# A helical minibinder against the nickel incorporation protein HypA

The surface covered by the binder lay along a helix near the N-terminus of HypA, the hydrogenase nickel incorporation protein from Actinomycetota, and extended to the end of another helix and the adjoining loop. It mixed charged side chains with small hydrophobic patches.

Target sequence: MHEAHTASDLVRTAGVVALDEGAERVVSLTVRVGSLSHIDPESLRHQIEWHAKGTVVEGARVEVETGPPFSVDEPDRHASEVVLVSVDVGS

Starting binder, 92 residues: PLPDFDEIADAALRGIDDSDGYSREWRRLGRLVDETVDALRARAAATDDPEERRRLERLVRRVNREALRALRRLYRRYREIERREQEEARRQ

Co-folded model of the target and the binder:
């Protein structure tokens, strides 16, 4: 599924950020789903939680945002993408 | 036998000269991690022996840790590329 591959990649990205900062675990992460993507936010959340098992991301709070609606005046270059917005780490 | 993520990262780093190369090698290594972890989790789900299941789950954690260290090497290479490009932009 599209969500499964996206989710595992987001988990790995968050994990690398935590490791690079010397942290022991990820406390929370926020992802943004582009308005033109075909990704269901709740499905993505479940997939992230599933792929986080056995990693430093396990148990982290997962927040999924939707990106802005498509606009010719202010186009979102991430409209069809999923972006990792932030990662909070802890020890 | 499990992949040698250090050797795989060594090979991947030779192909990373810009952001496209980084993206390609990150995805390639990520697919291998997914395949490896999926196979181990399938074996853990198939066994009736709780000791074997726990052993396989510990192996999943080890694979994830080793893979993460390898992916960090790719990430740091990309960070170096970004820093160099930022410095060049400042001189102009």

In the starting model, the binder's second helix met target S8, D9, R12, T13 and V16 and reached the backbone of K53. Its third helix lay against target R12, G15, V16, L19 and D20, and against loop residues G54 and T55. All structures and effects described here came from comparing computed models, and none was measured. Every variant was built on the best design so far, called the current lead.

## The face of the target helix

The first variant changed W to L at binder position 26. The tryptophan had donated a hydrogen bond to target D9 and rested against R12, T13 and V16. Predicted affinity fell sharply, and no reliable binding arrangement emerged. Leucine has neither the indole NH nor the broad ring, and the interface probably depended on one or both.

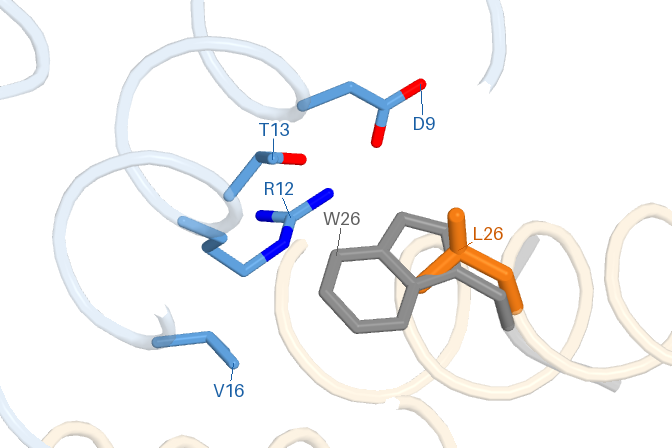
W to L at position 26 beside target D9, R12, T13 and V16, with the old side chain in gray, the new one in orange and target residues in blue. Here and below, any dashes link polar atoms that lie close in one sampled model; only those that persist from model to model count as bonds in the text.

The next variant combined R to L at position 41, R to M at 69 and Y to N at 75. R41 had hydrogen-bonded to the backbone of target K53, R69 had grazed L19, and Y75 had covered V16 and D20. The combination came out behind in the prediction. L41 found no stable partner, M69 remained marginal, and N75 reached V16 but not D20. The lost hydrogen bond or the smaller side chain at 75 could have been responsible.

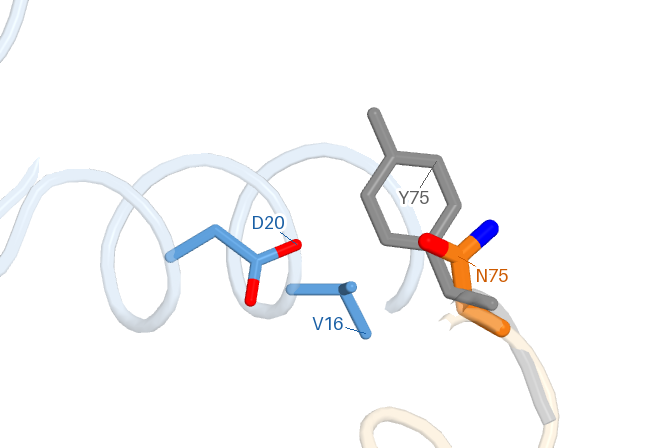
Y to N at position 75, with target V16 and D20.

L to F at position 71 enlarged a side chain that lay against target R12. The modelled interface deteriorated. F71 still met R12, but binder W26 lost contact with T13 and V16, suggesting that the bulkier ring disturbed the tryptophan's fit.

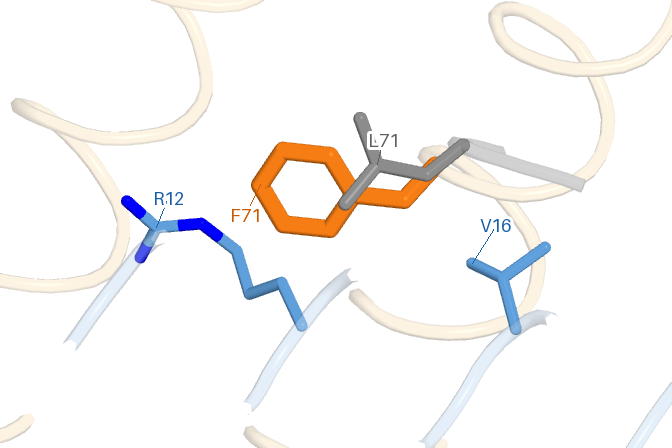
L to F at position 71, with target R12 and V16.

Another variant carried W to F at position 26, N to R at 64 and Y to L at 75. W26 had spanned target D9 to V16, N64 had touched T55, and Y75 had lain over V16 and D20. These substitutions were predicted to diminish binding greatly. F26 preserved the packing but could not hydrogen-bond to D9, R64 only skimmed the loop, and L75 traded D20 for V17. The binder's hydrogen bonds to S8 and K53 also disappeared. Loss of the indole was a plausible cause, though it was not isolated.

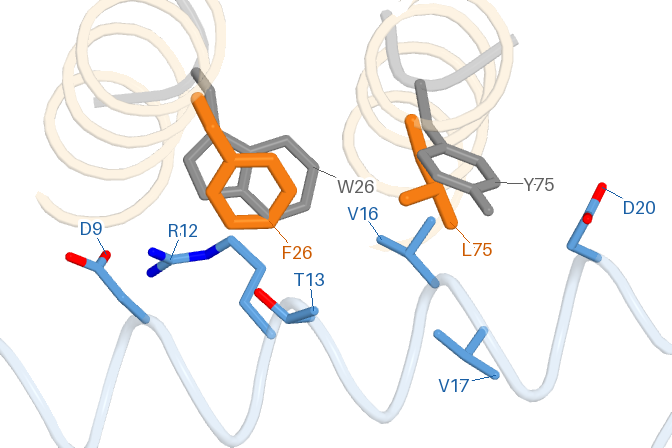
W to F at position 26 and Y to L at 75, with target D9, R12, T13, V16, V17 and D20.

## The loop and the surroundings of R12

R to D at position 31, which had no persistent target contact, was paired with N to R at 64, which had rested on target T55. Predicted affinity was essentially unchanged. D31 brushed H5, while R64 lay against H51 and T55 and hydrogen-bonded to the K53 backbone. Binder R41 lost its own bond to that backbone, so one arginine may simply have taken over from the other.

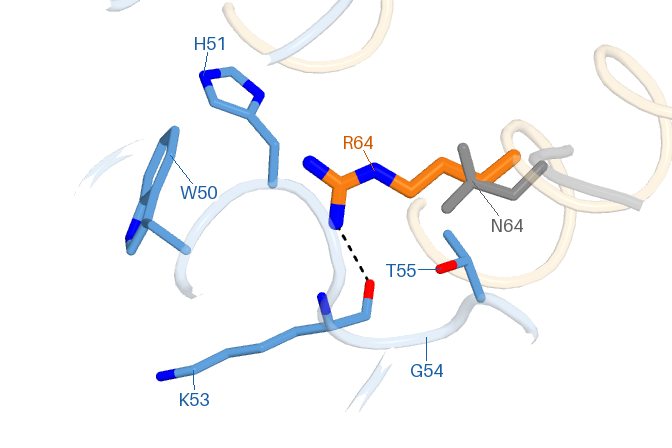
N to R at position 64, with target W50, H51, K53, G54 and T55.

Three substitutions then surrounded target R12: V to E at position 33, D to N at 34 and L to F at 71. V33 had scarcely reached the arginine, D34 had formed a salt bridge with it and a hydrogen bond with S8, and L71 had leaned against it. Predicted affinity decreased. E33 supplied a new salt bridge to R12, and N34 hydrogen-bonded to S8 and R12, but binder W26 again lost V16. F71, already unfavorable alone, was the likeliest cause.

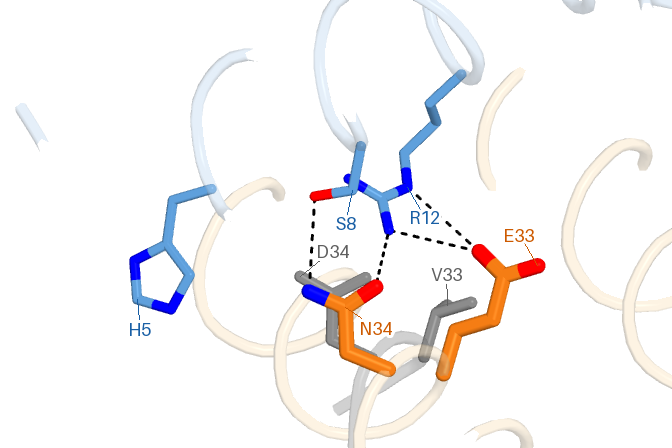
D to N at position 34 and V to E at 33, with target H5, S8 and R12.

## The hydrophobic patch and the W50 edge

L to I at position 68 was tested with R to K at 76. The leucine had covered target G15, V16 and L19, and the arginine had formed a salt bridge with D20. The modelled interface improved, and this variant became the current lead. I68 sat against R12, G15 and V16, K76 barely reached D20, and binder R41 switched its hydrogen bond from K53 to H51. The branched isoleucine may have fitted better beside the glycine, although the two substitutions were not separated here.

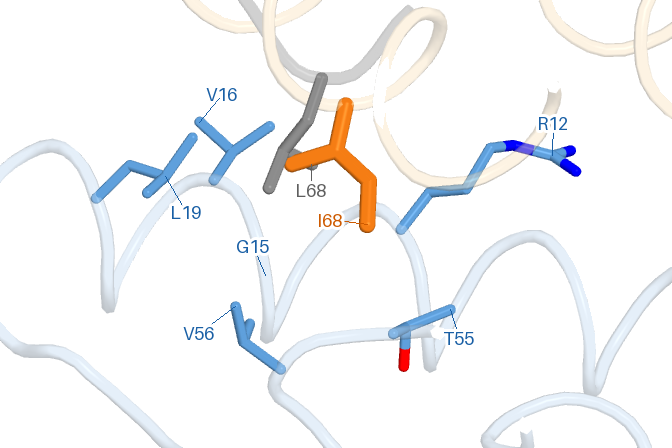
L to I at position 68, with target R12, G15, V16, L19, T55 and V56.

On this background, I to A at position 68 and Y to L at 75 shortened the side chains covering target R12, G15, V16 and D20. The prediction placed the variant about level with the current lead. Both new residues made only glancing contacts, but binder R41 and N64 gained hydrogen bonds to the loop backbone and R69 settled on L19. These gains may have offset the lost packing.

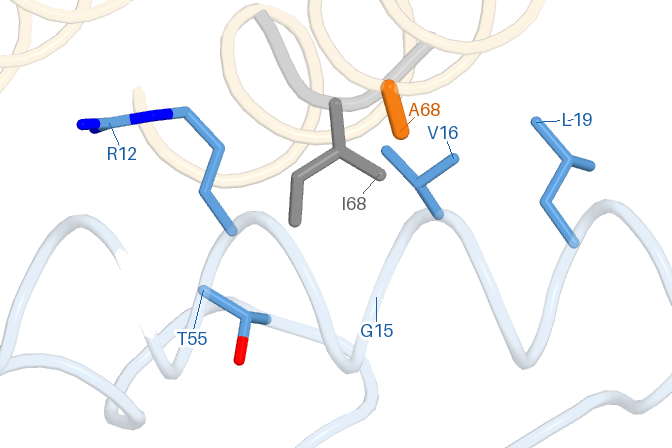
I to A at position 68, with target R12, G15, V16, L19 and T55.

A further variant introduced W to F at position 26, V to K at 33 and V to T at 37. W26 had engaged target D9, T13 and V16, V33 had grazed R12, and V37 had lacked a lasting contact. Predicted affinity fell steeply, leaving no dependable model of the complex. Removing the indole and placing a positive charge near R12 were both plausible liabilities.

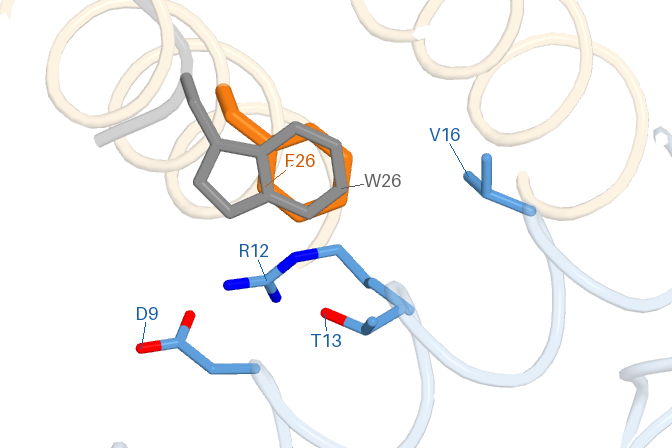
W to F at position 26, with target D9, R12, T13 and V16.

R to Y at position 41 replaced an arginine that lay against target W50 and hydrogen-bonded to H51. This single substitution was predicted to boost binding and was carried forward. Y41 retained the W50 contact without the H51 bond, while binder N64 gained a hydrogen bond to the K53 backbone and W26 regained R12. An aromatic ring probably complemented the target tryptophan better than a flexible, charged chain.

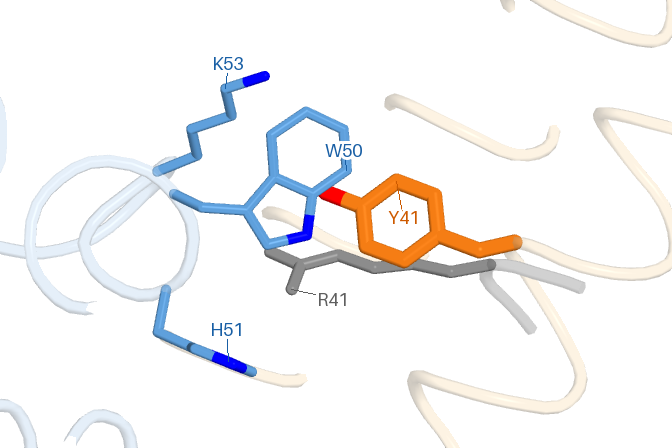
R to Y at position 41, with target W50, H51 and K53.

I to L at position 68 restored the starting residue where isoleucine now contacted target R12, G15, V16, L19 and T55. The variant came out far behind in the prediction. Leucine missed V16 and T55, and the binder also lost its Y41 contact with W50, its N64 bond to K53 and an R61 salt bridge to E58. Since alanine had been tolerated in another combination, shape seemed to matter more than bulk, with leucine perhaps shifting the binder against the loop.

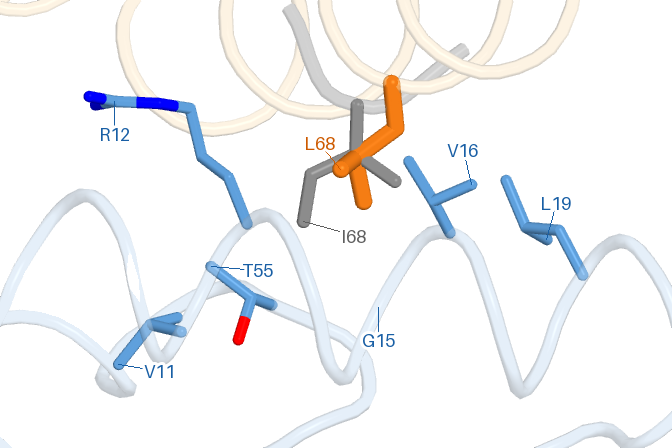
I to L at position 68, with target V11, R12, G15, V16, L19 and T55.

## Polar contacts at the loop and at R12

N to R at position 64 was next combined with L to R at 71. N64 had bonded to the target K53 backbone and touched T55, while L71 had lain on R12. Predicted affinity decreased markedly, and the binder could not be placed with confidence. As R64 had been tolerated before, repulsion between R71 and target R12 was the more likely explanation.

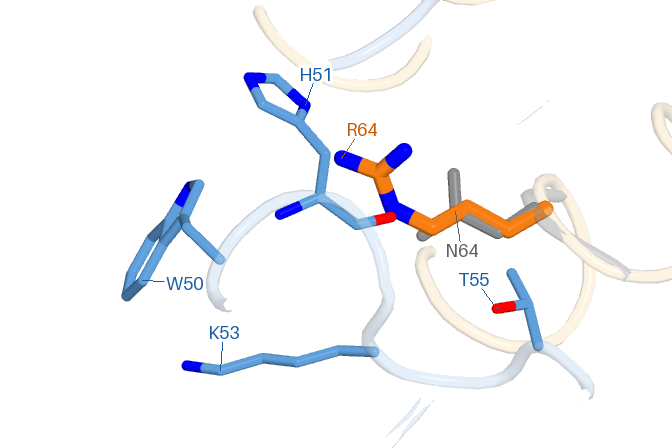
N to R at position 64, with the variant laid onto the earlier design's pose beside target W50, H51, K53 and T55.

R to K at position 61 altered a residue that touched target G54 and paired with E58. The modelled interface was about as good as before. K61 rested on K53 and G54 without the salt bridge, and binder R65 gained a bond to the G54 backbone as N64 lost its loop contacts. The E58 pairing therefore appeared dispensable.

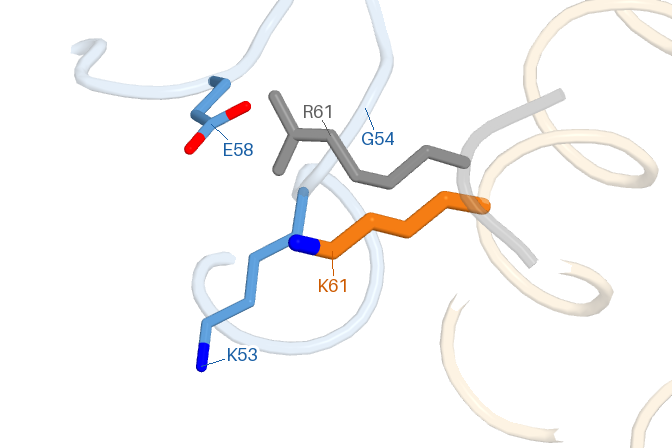
R to K at position 61, with target K53, G54 and E58.

R to D at position 14, V to E at 33 and N to R at 64 were then made together. R14 had no regular target partner, V33 had only brushed target R12, and N64 had engaged K53 and T55. Predicted affinity rose, and all three substitutions entered the current lead. D14 made no lasting contact, whereas E33 lay along R12 and formed a salt bridge with it. R64 hydrogen-bonded to the backbones of W50, H51 and K53 and rested on H51 and T55. Carbonyls at a helix end suit a guanidinium group, and Y41 may have left them more available than R41 had, but no substitution could be credited individually.

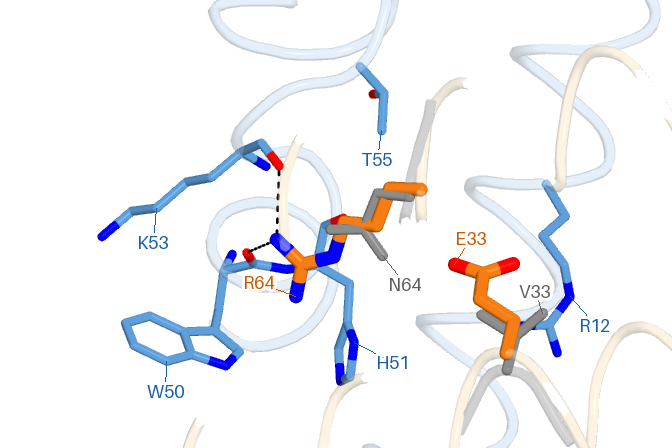
N to R at position 64 and V to E at 33, with target R12, W50, H51, K53 and T55.

E to Q at position 33 and D to N at 34 neutralized both salt-bridge partners of target R12, of which D34 also bonded to S8. Predicted affinity held roughly steady. Both amides hydrogen-bonded to R12, and N34 kept S8, suggesting that well-placed acceptors could stand in for negative charge.

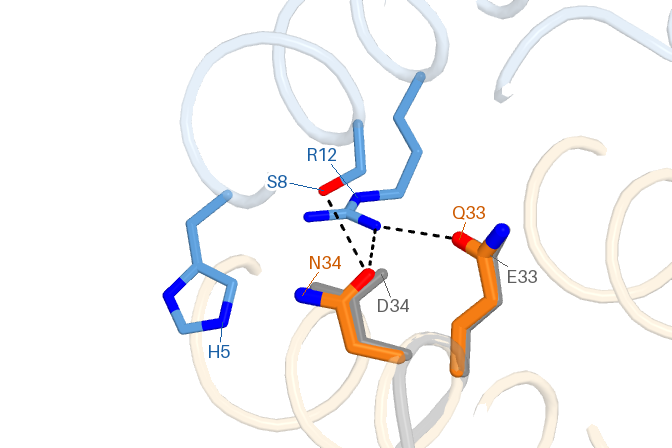
D to N at position 34 and E to Q at 33, with target H5, S8 and R12.

E to K at position 33 was combined with Y to R at 41 and I to L at 68. E33 had paired with target R12, Y41 had met W50, and I68 had covered G15, V16, L19 and T55. The modelled interface deteriorated severely, and no credible placement was found. R41 and L68 had each been less favorable in single comparisons, and K33 probably added repulsion from R12.

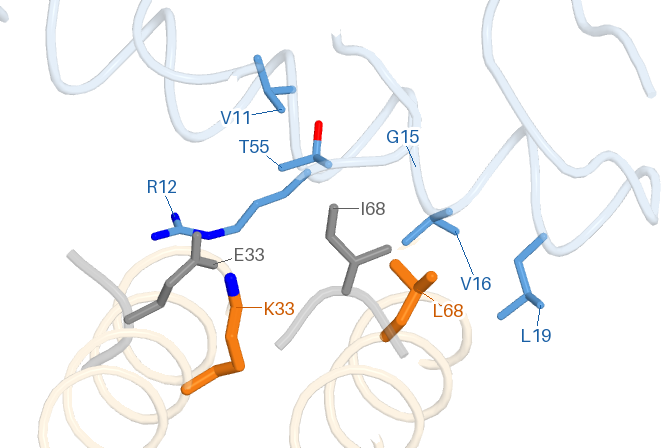
I to L at position 68 and E to K at 33, with target V11, R12, G15, V16, L19 and T55.

## The resulting interface

The best design carried R to D at position 14, V to E at 33, R to Y at 41, N to R at 64, L to I at 68 and R to K at 76. It came out far ahead of the starting binder in the prediction, with a confidently modelled interface.

Final sequence: PLPDFDEIADAALDGIDDSDGYSREWRRLGRLEDETVDALYARAAATDDPEERRRLERLVRRVRREAIRALRRLYKRYREIERREQEEARRQ

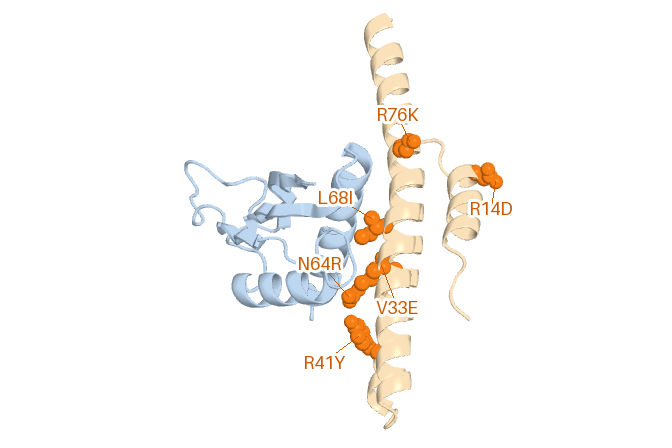
The whole final complex, with the target in pale blue, the binder in pale orange and side chains that differ from the start as orange spheres.

Along the target helix, the predictions favored tryptophan at binder position 26, bonding to D9 while covering R12, T13 and V16. Around target R12 they favored acidic or amide side chains at 33 and 34, with leucine at 71. Isoleucine was preferred to leucine at 68, over G15, V16 and L19. Binder R72, Y75 and R79 engaged target D20, although the need for each was not established. At the loop end, the favored arrangement was tyrosine at 41 against W50, with arginine at 64 bonding to the target backbone and either arginine or lysine at 61. The predictions argued against replacing W26 with leucine or phenylalanine, placing phenylalanine at 71 or returning to leucine at 68. Positive charge at 33 or 71, beside R12, also appeared best avoided, though it was tested only in combinations.